User: The target is a transcriptional regulator from Actinomycetes.

Target sequence: MIADDKGAVPRGYRFADHVPYDTPDDLSELQGPTSGIVRVGPHIDTSQDPTYDLADASDLIALYSAVVRAGSADDHRRLLDRATLERLWPDLVLPHRCRETWTAHFPRLRTLGLRALSV

Starting nanobody, numbered sequentially along its chain: QVQLVESGGGLVQAGDSLRVSCAGSGFIFSGATMGWFRQAPGKEREFVASILSGGNAYYADSVRGRFTISRDNAESMMYLQMNSLKPEDTAVYYCAAATQRSAKFKTPEAYDYWGQGTQVTVSS

Folding the sequences together gives this model.
Amino acid sequence: MIADDKGAVPRGYRFADHVPYDTPDDLSELQGPTSGIVRVGPHIDTSQDPTYDLADASDLIALYSAVVRAGSADDHRRLLDRATLERLWPDLVLPHRCRETWTAHFPRLRTLGLRALSV
Amino acid sequence: QVQLVESGGGLVQAGDSLRVSCAGSGFIFSGATMGWFRQAPGKEREFVASILSGGNAYYADSVRGRFTISRDNAESMMYLQMNSLKPEDTAVYYCAAATQRSAKFKTPEAYDYWGQGTQVTVSS
């Protein structure tokens, strides 16, 4: 649990609102697979069959959403491809704080999100 | 009151093109995932195409390369351009909208609102 800059945890504290989200150091590090079947660990997907077919757009969006949200920087480097991440970014299903953390670290993703909203 | 109204269906011959349209109202159109589904007699409703709020488009394998989905957020319109039509494309085409983001956009259950459908008939 990350305490905010102001100290004490307020009444009604939501753990998910304050959980840190890891990111890679640079998007150029993201050279993960672009085809085939990917399996992830239970810290990313707790279902009984945590596998994703990268040729299926629904699976691909679900995988990228889960890995961005719950993956460590090592998971990001191993599982995400930069070009794929940038293409899917507007479509990812992410908590608000997660999306903010990533766009604060990577202004390119903020630009991609803003451009999509103008369509 | 959410409304989705399809138009542009009709009878065409195999090889022809047709464009169907969907007018949306009563929700924030630009924030919604929009989709086309179709249902032929005696068959279950099947996914055709979706255009997510970010503008990315996704297609069923049976229509990829022939159909193009697009949206005009300023006019709250979604379109499906259907080229190289085949008799097996004959169906009622339904417009659908989801106001919550979902990776499950190929399933009917991801969509909150549906139009009445427009008939597309492709004769040989």

Model: All structures and binding effects discussed here are computed predictions, with no laboratory measurement behind them.

User: What do the swaps S53D and N56Y do in the binder's CDR2?

Model: The design ranks far worse than the start. Originally, binder Ser53 grazes target Ala116, while binder Asn56 hydrogen-bonds to target Asp91 and the Arg87 backbone. The variant has no reliable pose. Tyrosine may disrupt those bonds, or the new aspartate may repel Asp91; the effects cannot be separated.

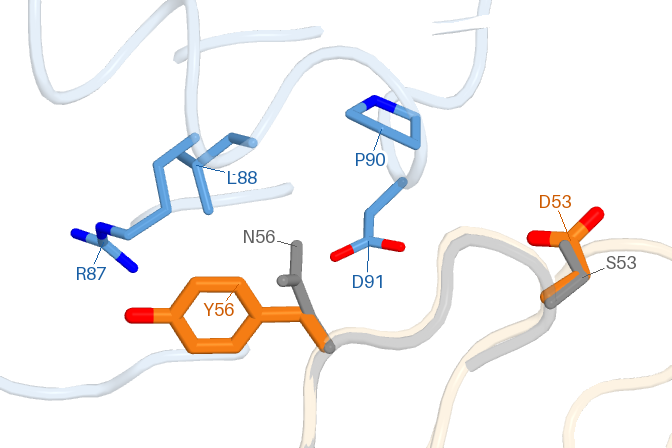
N56Y and S53D overlaid on the earlier pose, with old side chains gray, new ones orange, and target Arg87, Leu88, Pro90 and Asp91 blue. These views use one predicted model apiece and draw its polar contacts as dashes; the description keeps to bonds found in a majority of the models.

User: What about G54K with Y58M, in the same loop?

Model: This also ranks far worse. Binder Gly54 lies lightly against target Pro90, Asp91 and Ala116, and binder Tyr58 rests on target Ala57 and Ile61 while hydrogen-bonding to Asp91. The new placement is uncertain, but lysine may crowd the glycine's space, and methionine lacks tyrosine's hydroxyl.

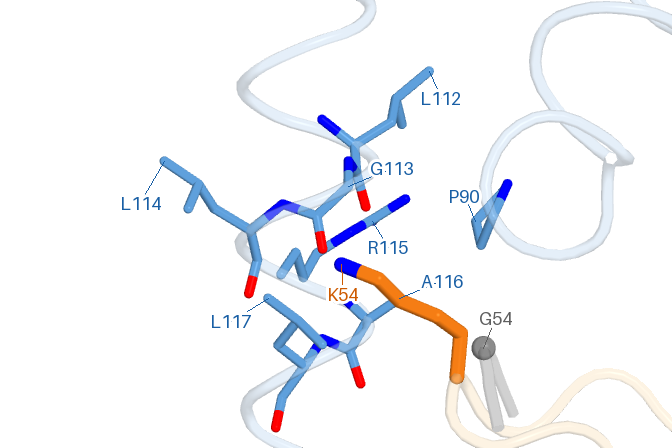
G54K overlaid on the earlier pose, near target Pro90 and Leu112 through Leu117.

User: And F105M alone, in CDR3?

Model: It ranks far worse. Binder Phe105 sits against Ala57, Ser58 and Ile61 on a target helix, and with methionine no dependable pose emerges. A flexible hydrophobic chain seems a poor substitute for the flat ring.

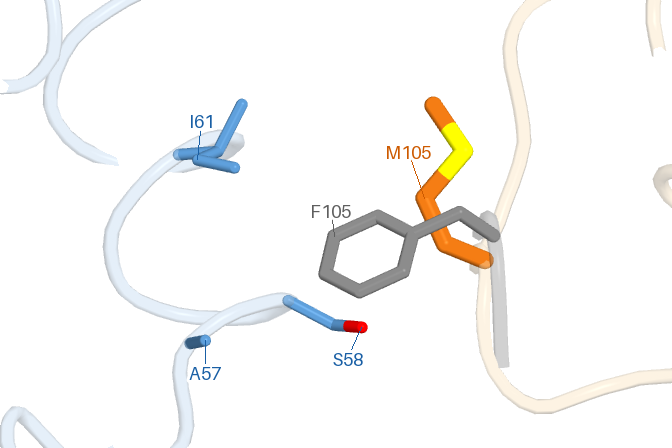
F105M overlaid on the earlier pose, beside target Ala57, Ser58 and Ile61.

User: How do L52Y in CDR2 and A103Y in CDR3 fare?

Model: Together they rank far worse, so the start remains the parent sequence. Binder Leu52 leans on target Asp91; binder Ala103 nestles against target Ile61 and Ala62, its backbone hydrogen-bonded to Ser58. The variant cannot be placed confidently, perhaps because one or both rings are too bulky.

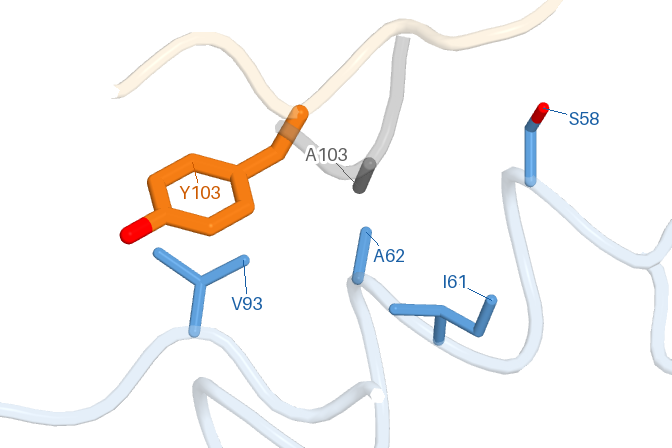
A103Y overlaid on the earlier pose, among target Ser58, Ile61, Ala62 and Val93.

User: What happens with T99I and R101N in CDR3?

Model: This design ranks far better and becomes the parent sequence. Binder Arg101 hydrogen-bonds to the backbones of target Pro90 and Leu92 and rests on Val93, but lies near the target's positively charged Arg99. Its replacement, Asn101, only brushes target Arg69 and Val93. Binder Thr99 has no steady contact, whereas Ile99 grazes target Val93 and Leu94.

The pose also shifts. Binder Leu52 now reaches target Ile61, and binder Ser53 and Gly54 hydrogen-bond to the target's Pro90 backbone. Binder Asn56 loses its bond to target Arg87, and binder Tyr58 lets go of target Ile61 and Asp91. Relieved charge repulsion and a reseated CDR2 may explain the gain, though neither swap can be credited alone.

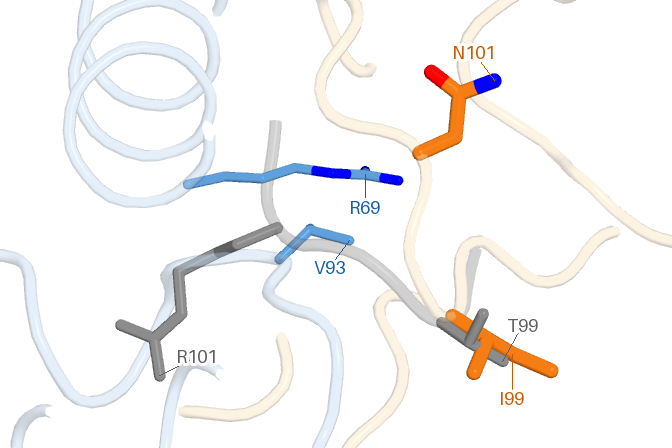
R101N and T99I near target Arg69 and Val93, with the old binder overlaid on the new pose.

User: From there, what do L52K and I99E do?

Model: They rank far worse, with no trustworthy pose. Binder Leu52 meets target Ile61 and Asp91, and binder Ile99 skims target Val93 and Leu94. Lysine could in principle pair with Asp91, but placing charges beside these mostly nonpolar residues is probably costly.

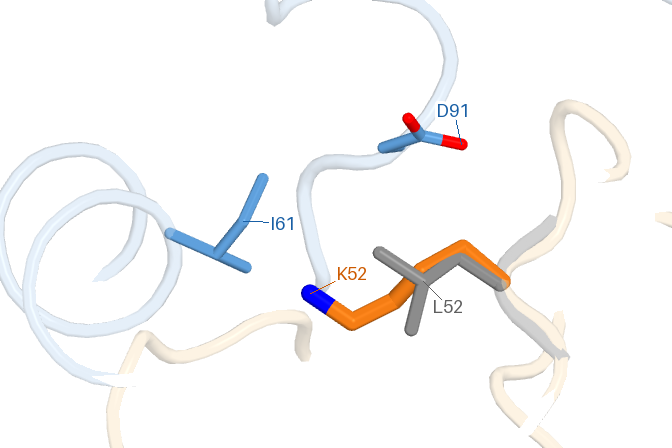
L52K overlaid on the earlier pose, beside target Ile61 and Asp91.

User: How about N101D with S102G?

Model: The pair ranks worse than the parent sequence. Binder Asp101 turns asparagine's faint contact with target Arg69 into a salt bridge. However, binder Ser102 fits against target Ser65 and Ala66, while Gly102 only skims Ala62, Ser65, Arg69 and Val93. Lost packing, a looser loop or the cost of stripping water from the acid may outweigh the bridge.

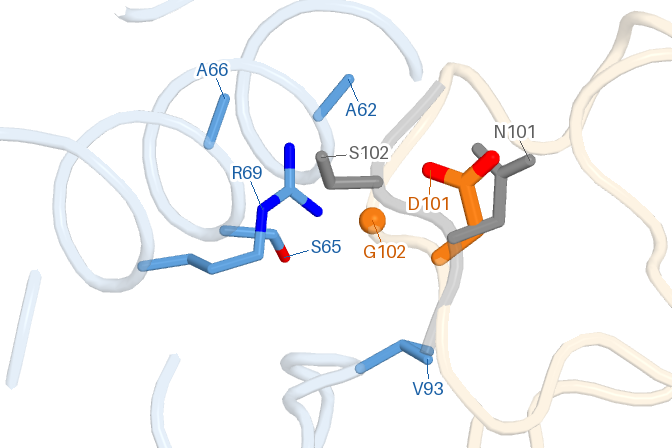
S102G and N101D with target Ala62, Ser65, Ala66, Arg69 and Val93.

User: And N101E by itself?

Model: That design ranks far worse. Binder Asn101 lightly touches target Arg69 and Val93, and glutamate leaves the pose unresolved. Its length and charge may fit poorly beside Val93, despite the nearby arginine.

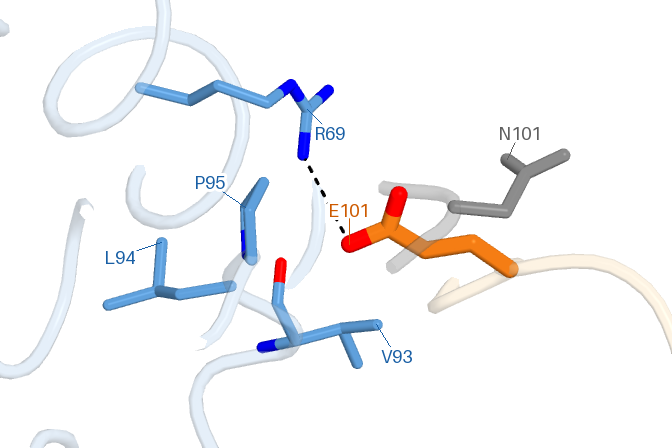
N101E with target Arg69, Val93, Leu94 and Pro95.

User: What does F105L do?

Model: Leucine ranks far worse. In the parent sequence, binder Phe105 covers target Ala57, Ser58 and Ile61, and its backbone hydrogen-bonds to Ser58. No reliable pose results with leucine, whose smaller, branched side chain probably cannot cover the same surface.

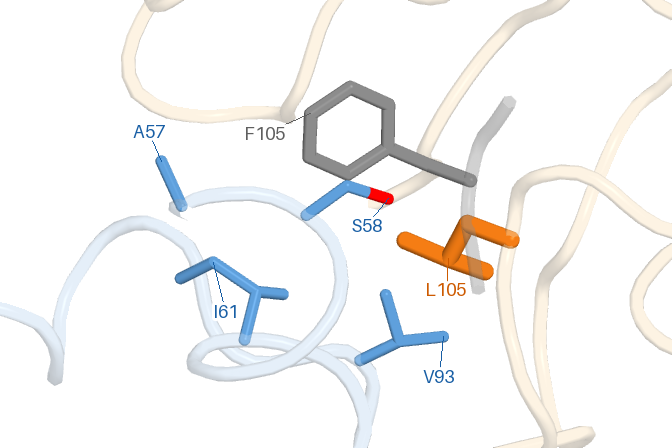
F105L with target Ala57, Ser58, Ile61 and Val93.

User: What about a polar residue there, with F105N?

Model: It too ranks far worse, with an uncertain placement. Replacing the ring with a small amide likely sacrifices the nonpolar contact with target Ala57 and Ile61.

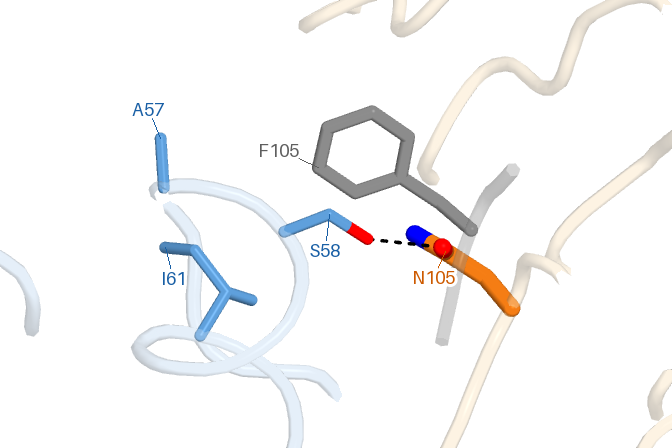
F105N with target Ala57, Ser58 and Ile61.

User: How does L52Y fare on its own?

Model: The swap ranks far worse. Binder Leu52 fits against target Ile61 and Asp91, while tyrosine yields no convincing pose. With no second swap involved, this suggests that the ring is too large or too rigid for the spot.

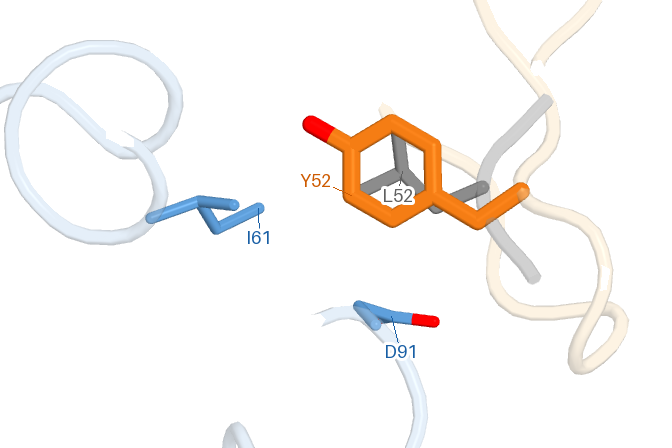
L52Y with target Ile61 and Asp91.

User: And F105P?

Model: Proline ranks far worse and gives no dependable pose. It removes the ring that lies on target Ala57, Ser58 and Ile61. It also constrains the loop and lacks a backbone NH, which may disrupt the hydrogen bond to Ser58.

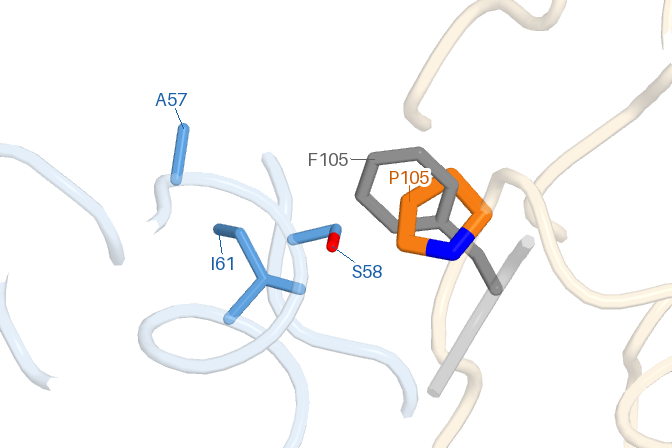
F105P with target Ala57, Ser58 and Ile61.

User: What does T33Y do in CDR1?

Model: The design ranks far worse. Binder Thr33 only grazes target Asp91 and Val93, whereas Tyr33 settles against Val93. That closer contact does not explain the drop.

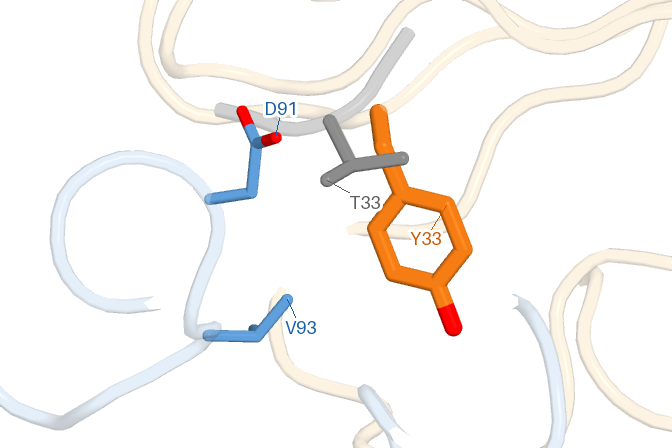
T33Y with target Asp91 and Val93.

User: What about A103G in CDR3?

Model: This ranks better and becomes the parent sequence, keeping T99I and R101N. Binder Ala103 and Gly103 both just brush target Ala62, so the contacts do not account for the gain. Glycine may let the loop adopt a more comfortable backbone shape.

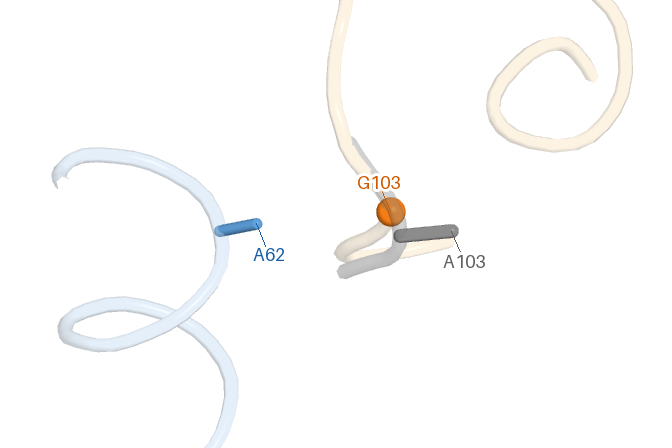
A103G beside target Ala62.

User: With that glycine in place, how does F105L fare?

Model: Again it ranks far worse. Binder Phe105 still lies on target Ala57, Ser58 and Ile61, and leucine again has no reliable placement. Any flexibility from glycine apparently cannot make up for the missing ring.

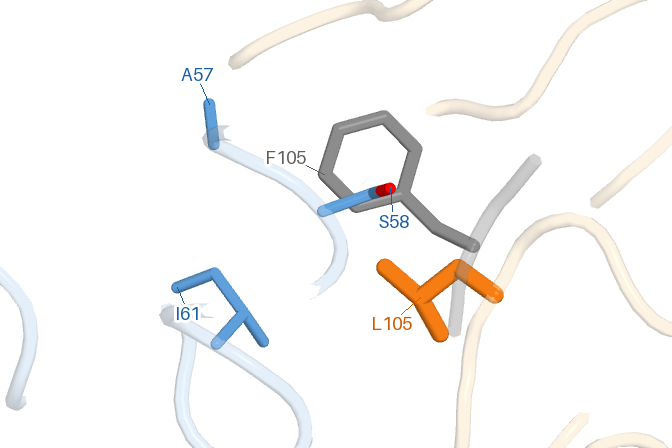
F105L beside target Ala57, Ser58 and Ile61.

User: What happens with L52E and K104S?

Model: The combination ranks far worse, leaving the pose unresolved. In CDR3, binder Lys104 forms a salt bridge with target Asp59, hydrogen-bonds to the Thr51 backbone, and lies along Tyr52, Ser58, Asp59 and Ala62. Short, neutral serine is unlikely to replace that. Glutamate, meanwhile, puts a negative charge where binder Leu52 meets target Ile61 and Asp91. Either swap could be responsible.

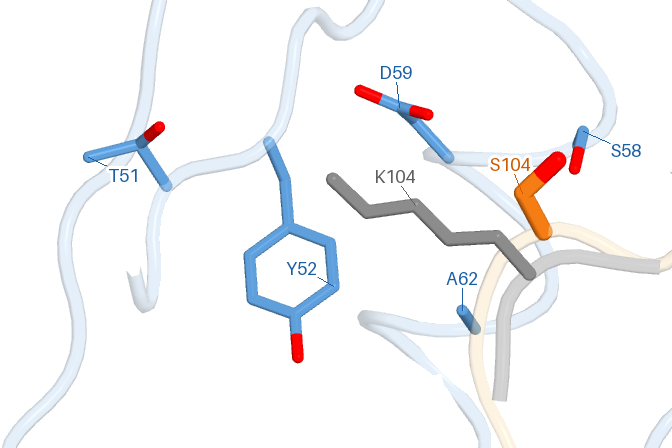
K104S overlaid on the earlier pose, with target Thr51, Tyr52, Ser58, Asp59 and Ala62.

User: Which design is best overall?

Model: The one carrying T99I, R101N and A103G. It ranks far better than the start, and its interface is confidently predicted.

Final sequence: QVQLVESGGGLVQAGDSLRVSCAGSGFIFSGATMGWFRQAPGKEREFVASILSGGNAYYADSVRGRFTISRDNAESMMYLQMNSLKPEDTAVYYCAAAIQNSGKFKTPEAYDYWGQGTQVTVSS

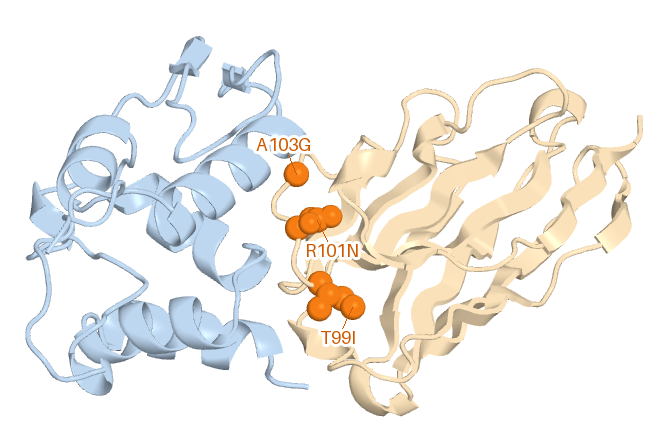
The final complex, with the target pale blue, the binder pale orange, and the swaps T99I, R101N and A103G as orange spheres.

User: What does this target want from a binder?

Model: The predictions favor a CDR3 lying along the target's helix from Ala57 to Arg69. Binder Phe105 supplies an aromatic ring over target Ala57, Ser58 and Ile61, where methionine, leucine, asparagine and proline all rank far worse. Binder Lys104 offers a long, positive side chain to target Asp59, though it is never changed alone. Binder Ser102 rests on target Ser65, and the backbones of binder Gln100 and Lys106 hydrogen-bond to target Arg69 and Ser58, respectively. The binder's loop does best with glycine at 103 and, as a pair, hydrophobic Ile99 and neutral Asn101.

In CDR2, the predictions favor medium-sized, nonpolar Leu52 against target Ile61 and Asp91. The binder's small Ser53, Gly54 and Asn56 provide hydrogen bonds around target Pro90 and Asp91, and binder Tyr58 covers target Ala57. The predictions disfavor tyrosine at binder positions 33 and 52, glutamate at 101, and the paired swaps that bring charges to 52, 53, 54, 99 or 101.